A miniprotein binder for a type 12 methyltransferase

A methionine stands out near the end of the target chain, a greasy side chain in a strand that otherwise reads histidine, glutamate, serine, glutamate. The protein was methyltransferase type 12 from Acidobacteriota, possibly just one domain of it, and the binder was a 91-residue miniprotein. All structures and outcomes here came from prediction rather than measurement, and real binding may differ.

The target sequence: MSNPWLTVPLTEYEQHMSSVEVQQLGALSDLFAEAIGHCRPLSIAVLGIAGGNGLDHIDSSLTARVVGLDLNPQYLEAVRERYSHLPGLELHCVDLSEQHVEFEPVQLVHAALVFEHAGVDCCLENAISMIAPGGNLSVVLQLPTESGQTAVASQFSSIQNLKSHFSLISPAWLRESLAGRGFRLIHQTTRALPAGKGFWTGIFSAPDAHESEMTPRPYA

The starting binder: DNAEEFMRLLRRFGPFEIRGDEEKLRRSLRERDLFRVRLREYPAGGRYVYRLRIRGREEYVLVKIILSPGVSEERAFRYYEEIRDFFRRLL

Predicted complex (target, then binder):
Amino acid sequence: MSNPWLTVPLTEYEQHMSSVEVQQLGALSDLFAEAIGHCRPLSIAVLGIAGGNGLDHIDSSLTARVVGLDLNPQYLEAVRERYSHLPGLELHCVDLSEQHVEFEPVQLVHAALVFEHAGVDCCLENAISMIAPGGNLSVVLQLPTESGQTAVASQFSSIQNLKSHFSLISPAWLRESLAGRGFRLIHQTTRALPAGKGFWTGIFSAPDAHESEMTPRPYA
Amino acid sequence: DNAEEFMRLLRRFGPFEIRGDEEKLRRSLRERDLFRVRLREYPAGGRYVYRLRIRGREEYVLVKIILSPGVSEERAFRYYEEIRDFFRRLL
């Protein structure tokens, strides 16, 4: 068992993230709403969807397809139960750090606090591959504290175990990496959190691109 | 040999770099293990890139073919069409 996210109960994760000392669940929800408002997408993919935080911000009269991806099947079951009313909801259990995906592209890919756990190799390639030409990528990254601490303080041992799969990702590095791939940064901001923590968020526009899909013709 | 024909095609575009598992690509071409082929052409870092994703029976191939700097948008699109047509003929 190499990925600790498989052992974190959704209730403990959500209680930690919404606690007075952490206050991250509401902040993440707000940043997702902001990305939706900027991009006004007809289709969305959420990497590391967890319990579906922020899905209520989706305007179902505009967005007809929502793709949720997570490693933990229990999280996806909770999302399916909580959001059965969302039209076009697709949920996939996948390890984005190890498996290449081939989902139909979407207009917005939202990746909040996923690259710190899944890395920026396979997972970033997956994120990019899911973006339709001219579409958008929304990223939320954890900022370092003033002291340089990255430790997660929690009463839950399951949350403390996440440290083994966590690495901070530099927003500057990400911006440069995506610029080198033709992406353009269209919006960025920071959100302050308790205990000197913060989030950085960036919204990128993918370049226009040409794309073809080819499959063997039927014999007939 | 389909793999050699593909490499000859690419060499006509000028200097290029392949990132990814070229041997898997060559095997998929030789065996026509091509159940789904996706081709994307996009600019990156002052160069045009062809990202080729091939789903086979048991293999998944992801390679990037990166052209030298200075290839125009028009020529890059023509090369994209030639790669697309190569796969359409093969499938």

Each step mutated the best design so far, the template, and was compared with it. At the outset, the model could not place the binder on the target with confidence.

The first step, Arg36→Lys + Tyr80→Leu + Arg84→Leu, was predicted to be deleterious. It changed one position in the binder's second strand and two in its third helix. With no reliable pose before or after, contacts could not explain the result.

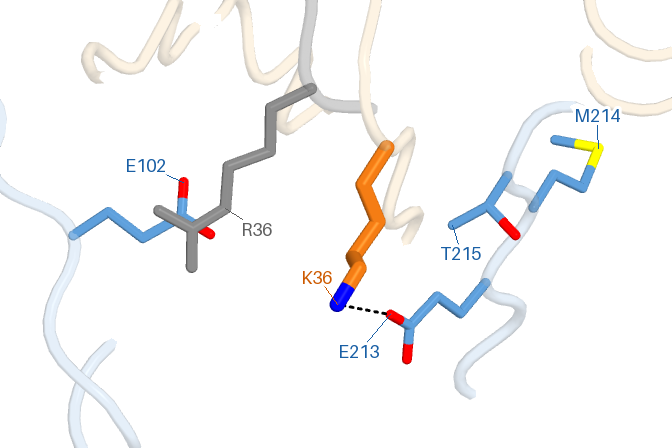
Binder Arg36→Lys near target Glu102, Glu213, Met214 and Thr215, with the old side chain gray, the new one orange and target residues blue. Only one of the repeated predictions is pictured each time, with dashes for its possible hydrogen bonds; some don't hold up in repeat predictions, and the text doesn't count them.

Leu34→Ala + Arg38→Lys + Phe87→Ser was inferior by the score. These mutations shortened side chains in a loop, the second strand and the third helix of the binder. Its placement stayed uncertain, and none of the three could be singled out.

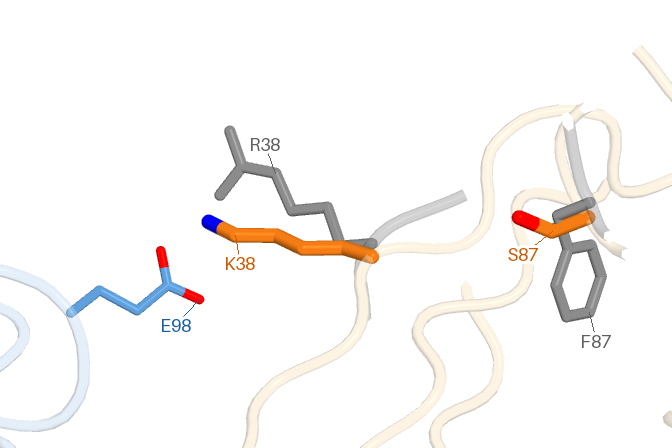
Binder Arg38→Lys + Phe87→Ser with target Glu98, the old binder laid onto the new pose.

Next came Leu39→Gly, which was computed to be unfavorable. Glycine generally makes a strand less stable, which may have mattered in the binder's second strand, but there was no trustworthy interface to examine.

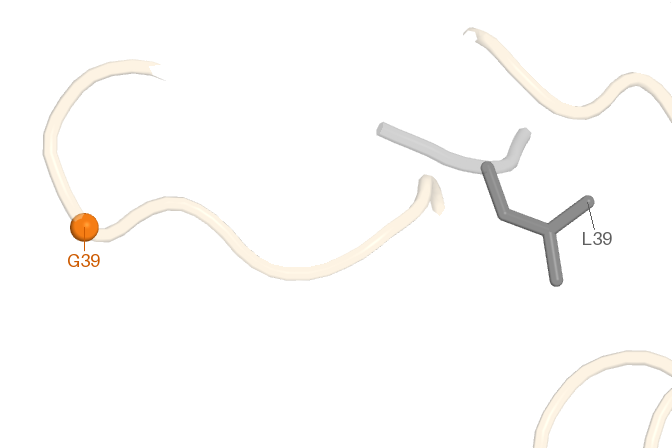
Binder Leu39→Gly, the old binder laid onto the new pose, with no target residue near enough to draw.

Leu39→Lys + Glu41→Leu + Arg88→Phe was predicted to be deleterious. It traded charged and hydrophobic side chains in the same strand and the third helix without settling the binder on a site. The starting design remained the template.

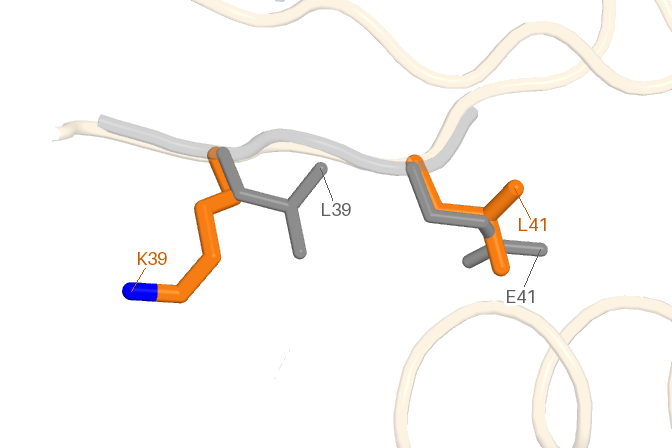
Binder Leu39→Lys + Glu41→Leu, the old binder laid onto the new pose, with no target residue in range.

Asn2→Asp + Gly45→Arg + Leu91→Met was superior by the score, and a credible complex appeared. Binder Arg45, in the loop after the second strand, formed a salt bridge with target Glu176, hydrogen-bonded to its backbone and rested against Gly180. Met91, at the binder's C terminus, lay against target Met214, Thr215 and Pro216. Asp2, in the first helix, made no consistent contact.

A long cation suited the acidic spot on the target's helix, and a flexible hydrophobe suited the methionine and proline, although the gain could not be divided among the mutations. In this pose, the binder's second strand paired with the target's strand through backbone hydrogen bonds. All three mutations entered the template.

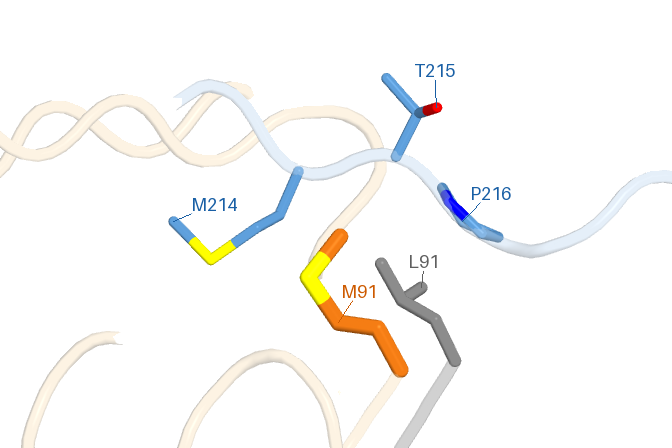
Binder Leu91→Met beside target Met214, Thr215 and Pro216.

Arg36→Lys + Arg40→Gln + Tyr60→Asn was computed to be unfavorable, and the pose became unreliable. In the template, binder Arg36 had formed salt bridges with target Glu102 and Glu213 and lain along Glu213 and Thr215. Arg40 had paired with Glu211, touched Ala209 and hydrogen-bonded to the backbone of Ile131, while Tyr60, on the fourth strand, had leaned on His100. Losing two guanidinium groups and a ring plausibly cost several contacts at once.

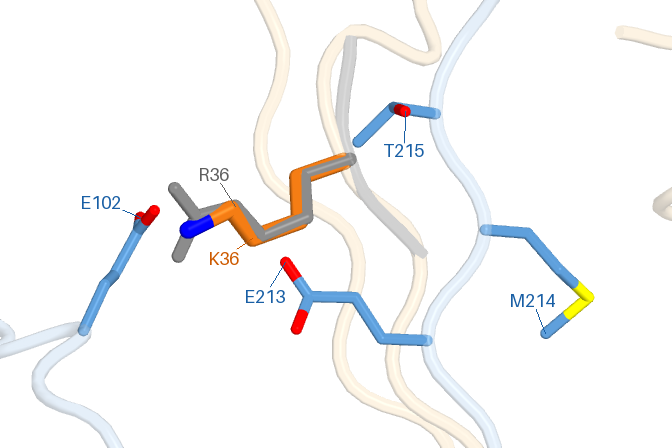
Binder Arg36→Lys with target Glu102, Glu213, Met214 and Thr215, the variant laid onto the earlier pose.

The single mutation Glu41→Ser was inferior by the score. Binder Glu41, in the pairing strand, had held target His210 through both a backbone-to-backbone hydrogen bond and a further hydrogen bond. With serine, the model lost confidence in the complex. Serine keeps the same backbone groups, so the missing reach or charge of glutamate was the likelier cause.

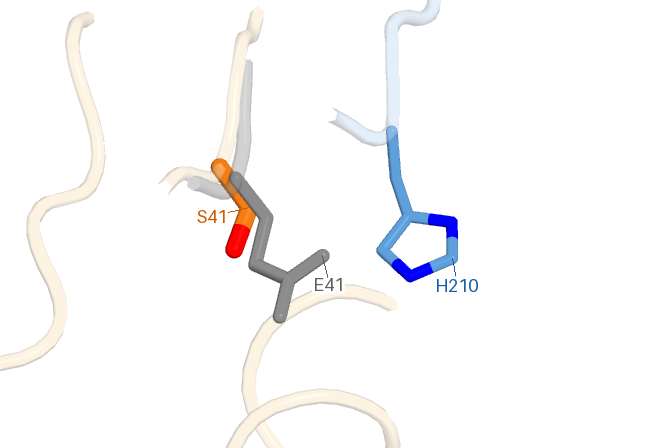
Binder Glu41→Ser next to target His210.

Arg45→Gly + Tyr79→Arg + Met91→Leu was predicted to be deleterious and left no dependable pose. It reversed two earlier mutations, giving up the binder's salt bridge to target Glu176 and replacing the methionine that had covered Met214, Thr215 and Pro216. Binder Tyr79, in the third helix, had made no regular target contact. The result was consistent with Arg45 or Met91 being important, but an effect of Arg79 could not be excluded.

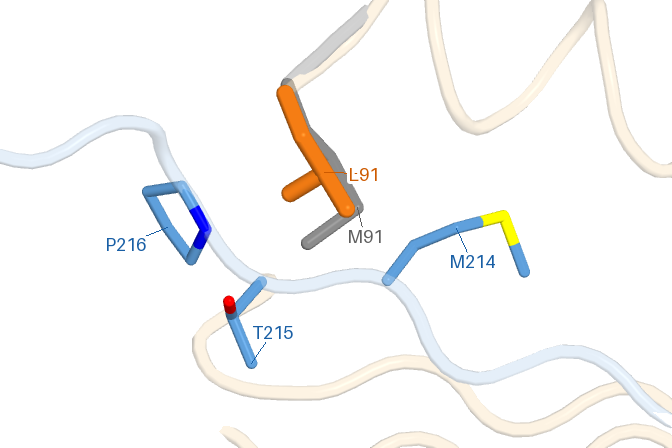
Binder Met91→Leu with target Met214, Thr215 and Pro216, the variant laid onto the earlier pose.

Lys64→Arg was computed to be strongly favorable. The local contacts did not explain this: on the binder's fourth strand, both lysine and arginine sat close to the like charge of target Arg181. The gains appeared elsewhere, as binder Tyr42 settled against target Ala209 and binder Arg51 gained a hydrogen bond to Ser129. Perhaps arginine shifted the seating of the binder's sheet. It was carried forward in the template.

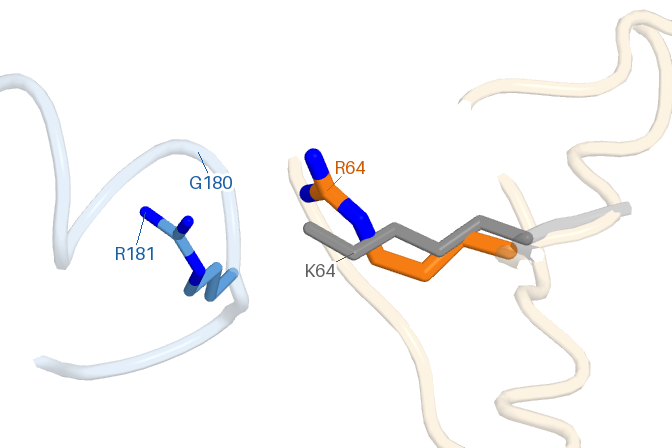
Binder Lys64→Arg near target Gly180 and Arg181.

Tyr80→Leu, now on its own, was far inferior by the score, with no convincing placement. From the third helix, binder Tyr80 had rested on target His210 and Glu211 and hydrogen-bonded to Ser212 and the backbone of Glu211. Leucine offers neither a flat ring nor a hydroxyl, and this polar stretch of strand apparently called for one or both.

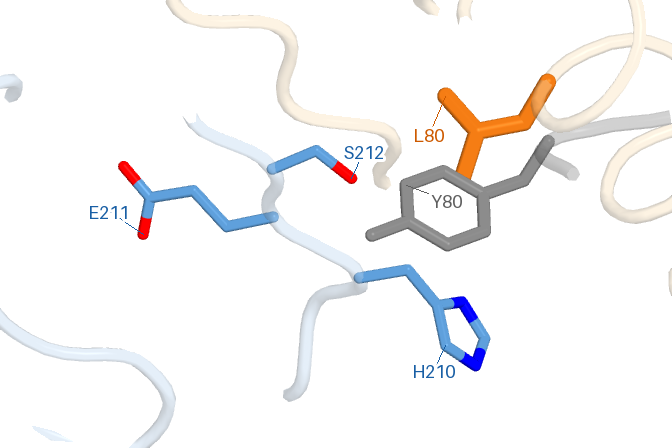
Binder Tyr80→Leu beside target His210, Glu211 and Ser212.

Leu39→Phe was predicted to be beneficial. Binder Leu39 had contributed only a backbone hydrogen bond to target Ser212. Phenylalanine kept that bond and added packing against Ser212 and Met214, probably because its ring reached surface that leucine could not, and aromatic rings sit well against methionine. Elsewhere, binder Arg45 regained its hydrogen bond to the Glu176 backbone, while binder Arg84 lost touch with Ser212. Phe39 joined the template.

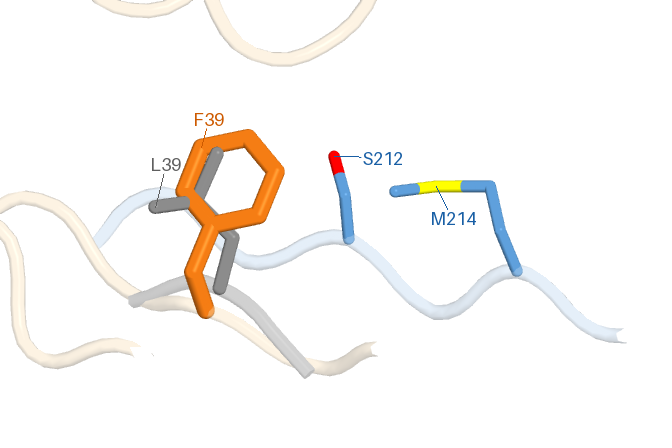
Binder Leu39→Phe with target Ser212 and Met214.

Leu34→Phe + Arg36→Asn + Arg53→Met was computed to be highly unfavorable, and the complex was no longer well defined. Binder Leu34 had only grazed target Pro216, but Arg36 had bridged Glu102 and Glu213, and Arg53, on the third strand, had packed and hydrogen-bonded with Ser129. Removing two positive charges opposite an acidic surface was a plausible cause, though the mutations were not separated.

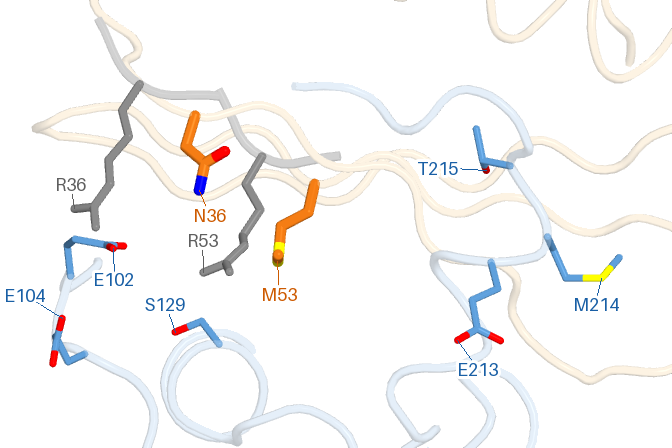
Binder Arg36→Asn + Arg53→Met with target Glu102, Glu104, Ser129, Glu213, Met214 and Thr215.

Phe39→Trp was inferior by the score. The backbone bond to target Ser212 survived, but the side-chain packing on Ser212 and Met214 did not. Binder Val37 also left Met214, Arg51 lost its bond to the Glu125 backbone, and Arg53 stopped packing on Ser129. A new salt bridge from binder Arg53 to Glu211 and a hydrogen bond from Tyr80 to the Ser212 backbone did not compensate. The indole seemed too bulky for a space that phenylalanine filled better than leucine, so Phe39 stayed.

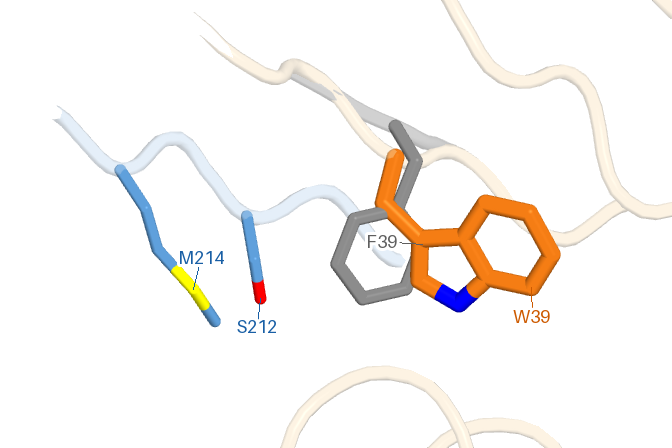
Binder Phe39→Trp with target Ser212 and Met214.

Tyr42→Arg + Arg51→Lys + Phe87→Met was predicted to be severely deleterious, leaving the binder's position in doubt. Binder Tyr42 had covered target Pro207 and Ala209, and Phe87 had pressed on Met214. Arg51 had made a salt bridge to Glu125 and hydrogen bonds to its backbone and to Ser129. Lysine is less able to serve several partners at once, and two aromatic contacts were also at stake, so any of the three might have been responsible.

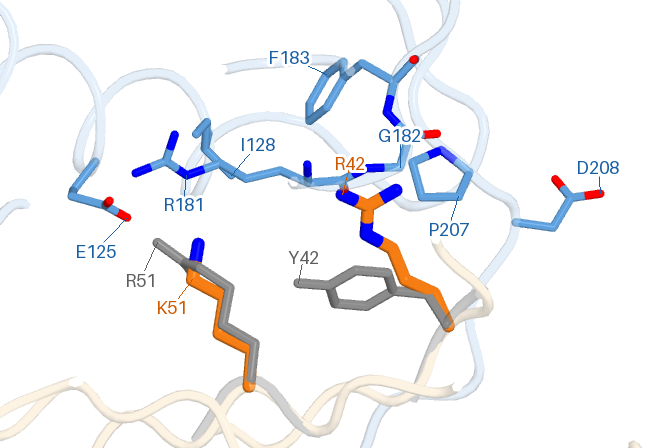
Binder Tyr42→Arg + Arg51→Lys with target Glu125, Ile128, Arg181, Gly182, Phe183, Pro207 and Asp208, the variant laid onto the earlier pose.

Arg36→His was far inferior by the score, and the model could no longer place the binder securely. This step isolated a position previously changed only in combinations. Histidine is shorter and mostly neutral, so it presumably could not span target Glu102 and Glu213 as arginine had. That fitted the earlier results with lysine and asparagine, without proving them individually at fault.

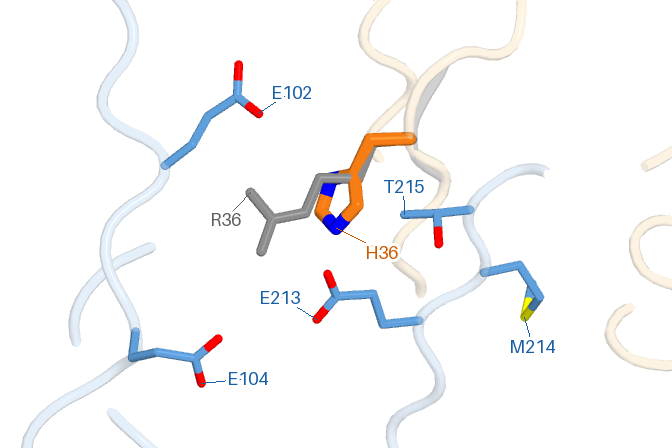
Binder Arg36→His with target Glu102, Glu104, Glu213, Met214 and Thr215, the variant laid onto the earlier pose.

Ala44→Leu was computed to be very unfavorable. At the end of the binder's second strand, the alanine methyl had nestled against target Arg181. With leucine there was no credible pose, which suggested too little room for a branched side chain.

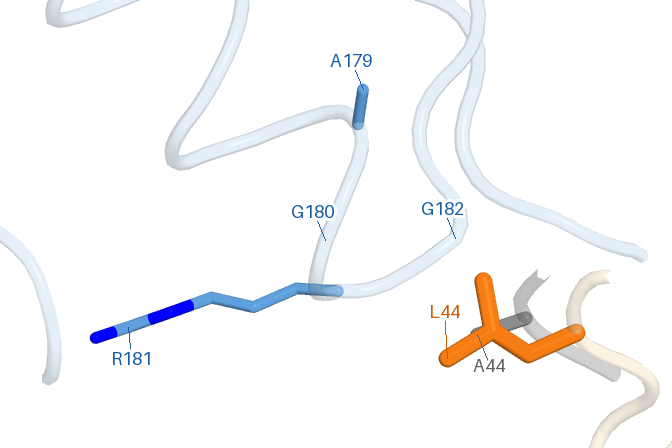
Binder Ala44→Leu near target Ala179, Gly180, Arg181 and Gly182.

Ala44→Ser was predicted to be strongly deleterious too, although the pose held. Serine exchanged the packing on target Arg181 for hydrogen bonds to the backbones of Gly180 and Gly182. Binder Arg40 gained a bond to the Ser129 backbone, while Arg51 lost its bond to Ser129. Extra hydrogen bonds were thus no guarantee of improvement. Taken with leucine, this suggested that the position needed to be both small and nonpolar.

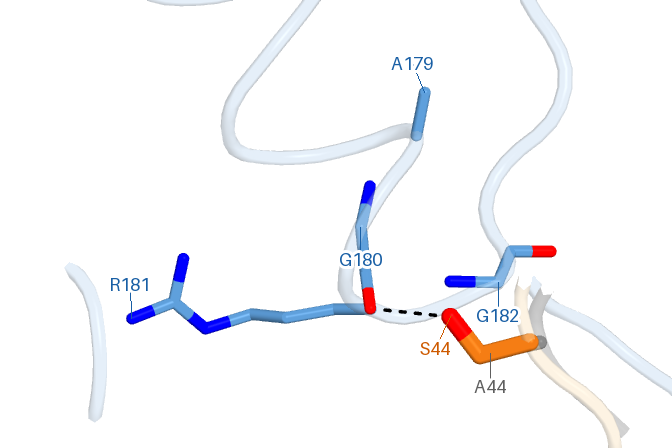
Binder Ala44→Ser near target Ala179, Gly180, Arg181 and Gly182.

The best design overall carried Asn2→Asp + Leu39→Phe + Gly45→Arg + Lys64→Arg + Leu91→Met. It was far superior to the start by the score, with a confidently predicted interface.

Its sequence: DDAEEFMRLLRRFGPFEIRGDEEKLRRSLRERDLFRVRFREYPARGRYVYRLRIRGREEYVLVRIILSPGVSEERAFRYYEEIRDFFRRLM

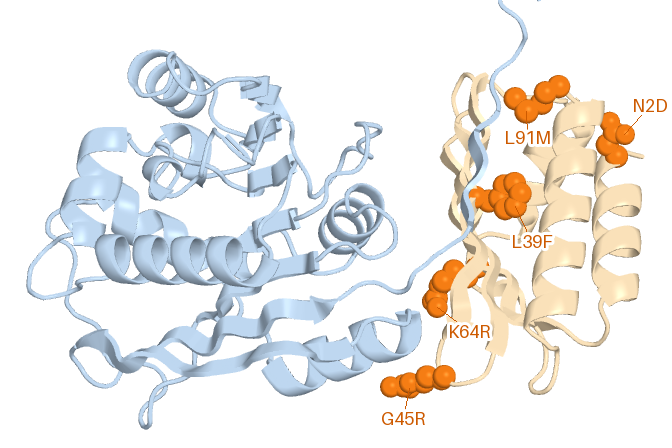
The final complex, with the target pale blue, the binder pale orange and side chains that differ from the start as orange spheres.

What the predictions favored against this target was a paired strand, with binder Val37, Phe39 and Glu41 bonding backbone to backbone with target Met214, Ser212 and His210. Target Met214 gathered a packing cluster of binder Val37, Phe39, Phe87, Arg88 and Met91, with phenylalanine the best size tried at position 39. Around target His210, the model preferred the long acid of binder Glu41 and the ring and hydroxyl of Tyr80, with Phe77 packing alongside and Tyr42 covering target Pro207 and Ala209.

The target's glutamates were met by binder arginines: Arg36, Arg38 and Arg55 at Glu102, Arg36 also at Glu213, Arg40 at Glu211, Arg51 at Glu125 and Arg45 at Glu176. Of these, only Arg36 was tested alone. Near target Arg181, the predictions favored alanine at binder position 44 and, for reasons the contacts left unclear, arginine over lysine at 64. They argued against shortening or neutralizing the side chains at binder positions 36 and 41, replacing Tyr80 with leucine, overfilling position 39, and making position 44 larger or polar.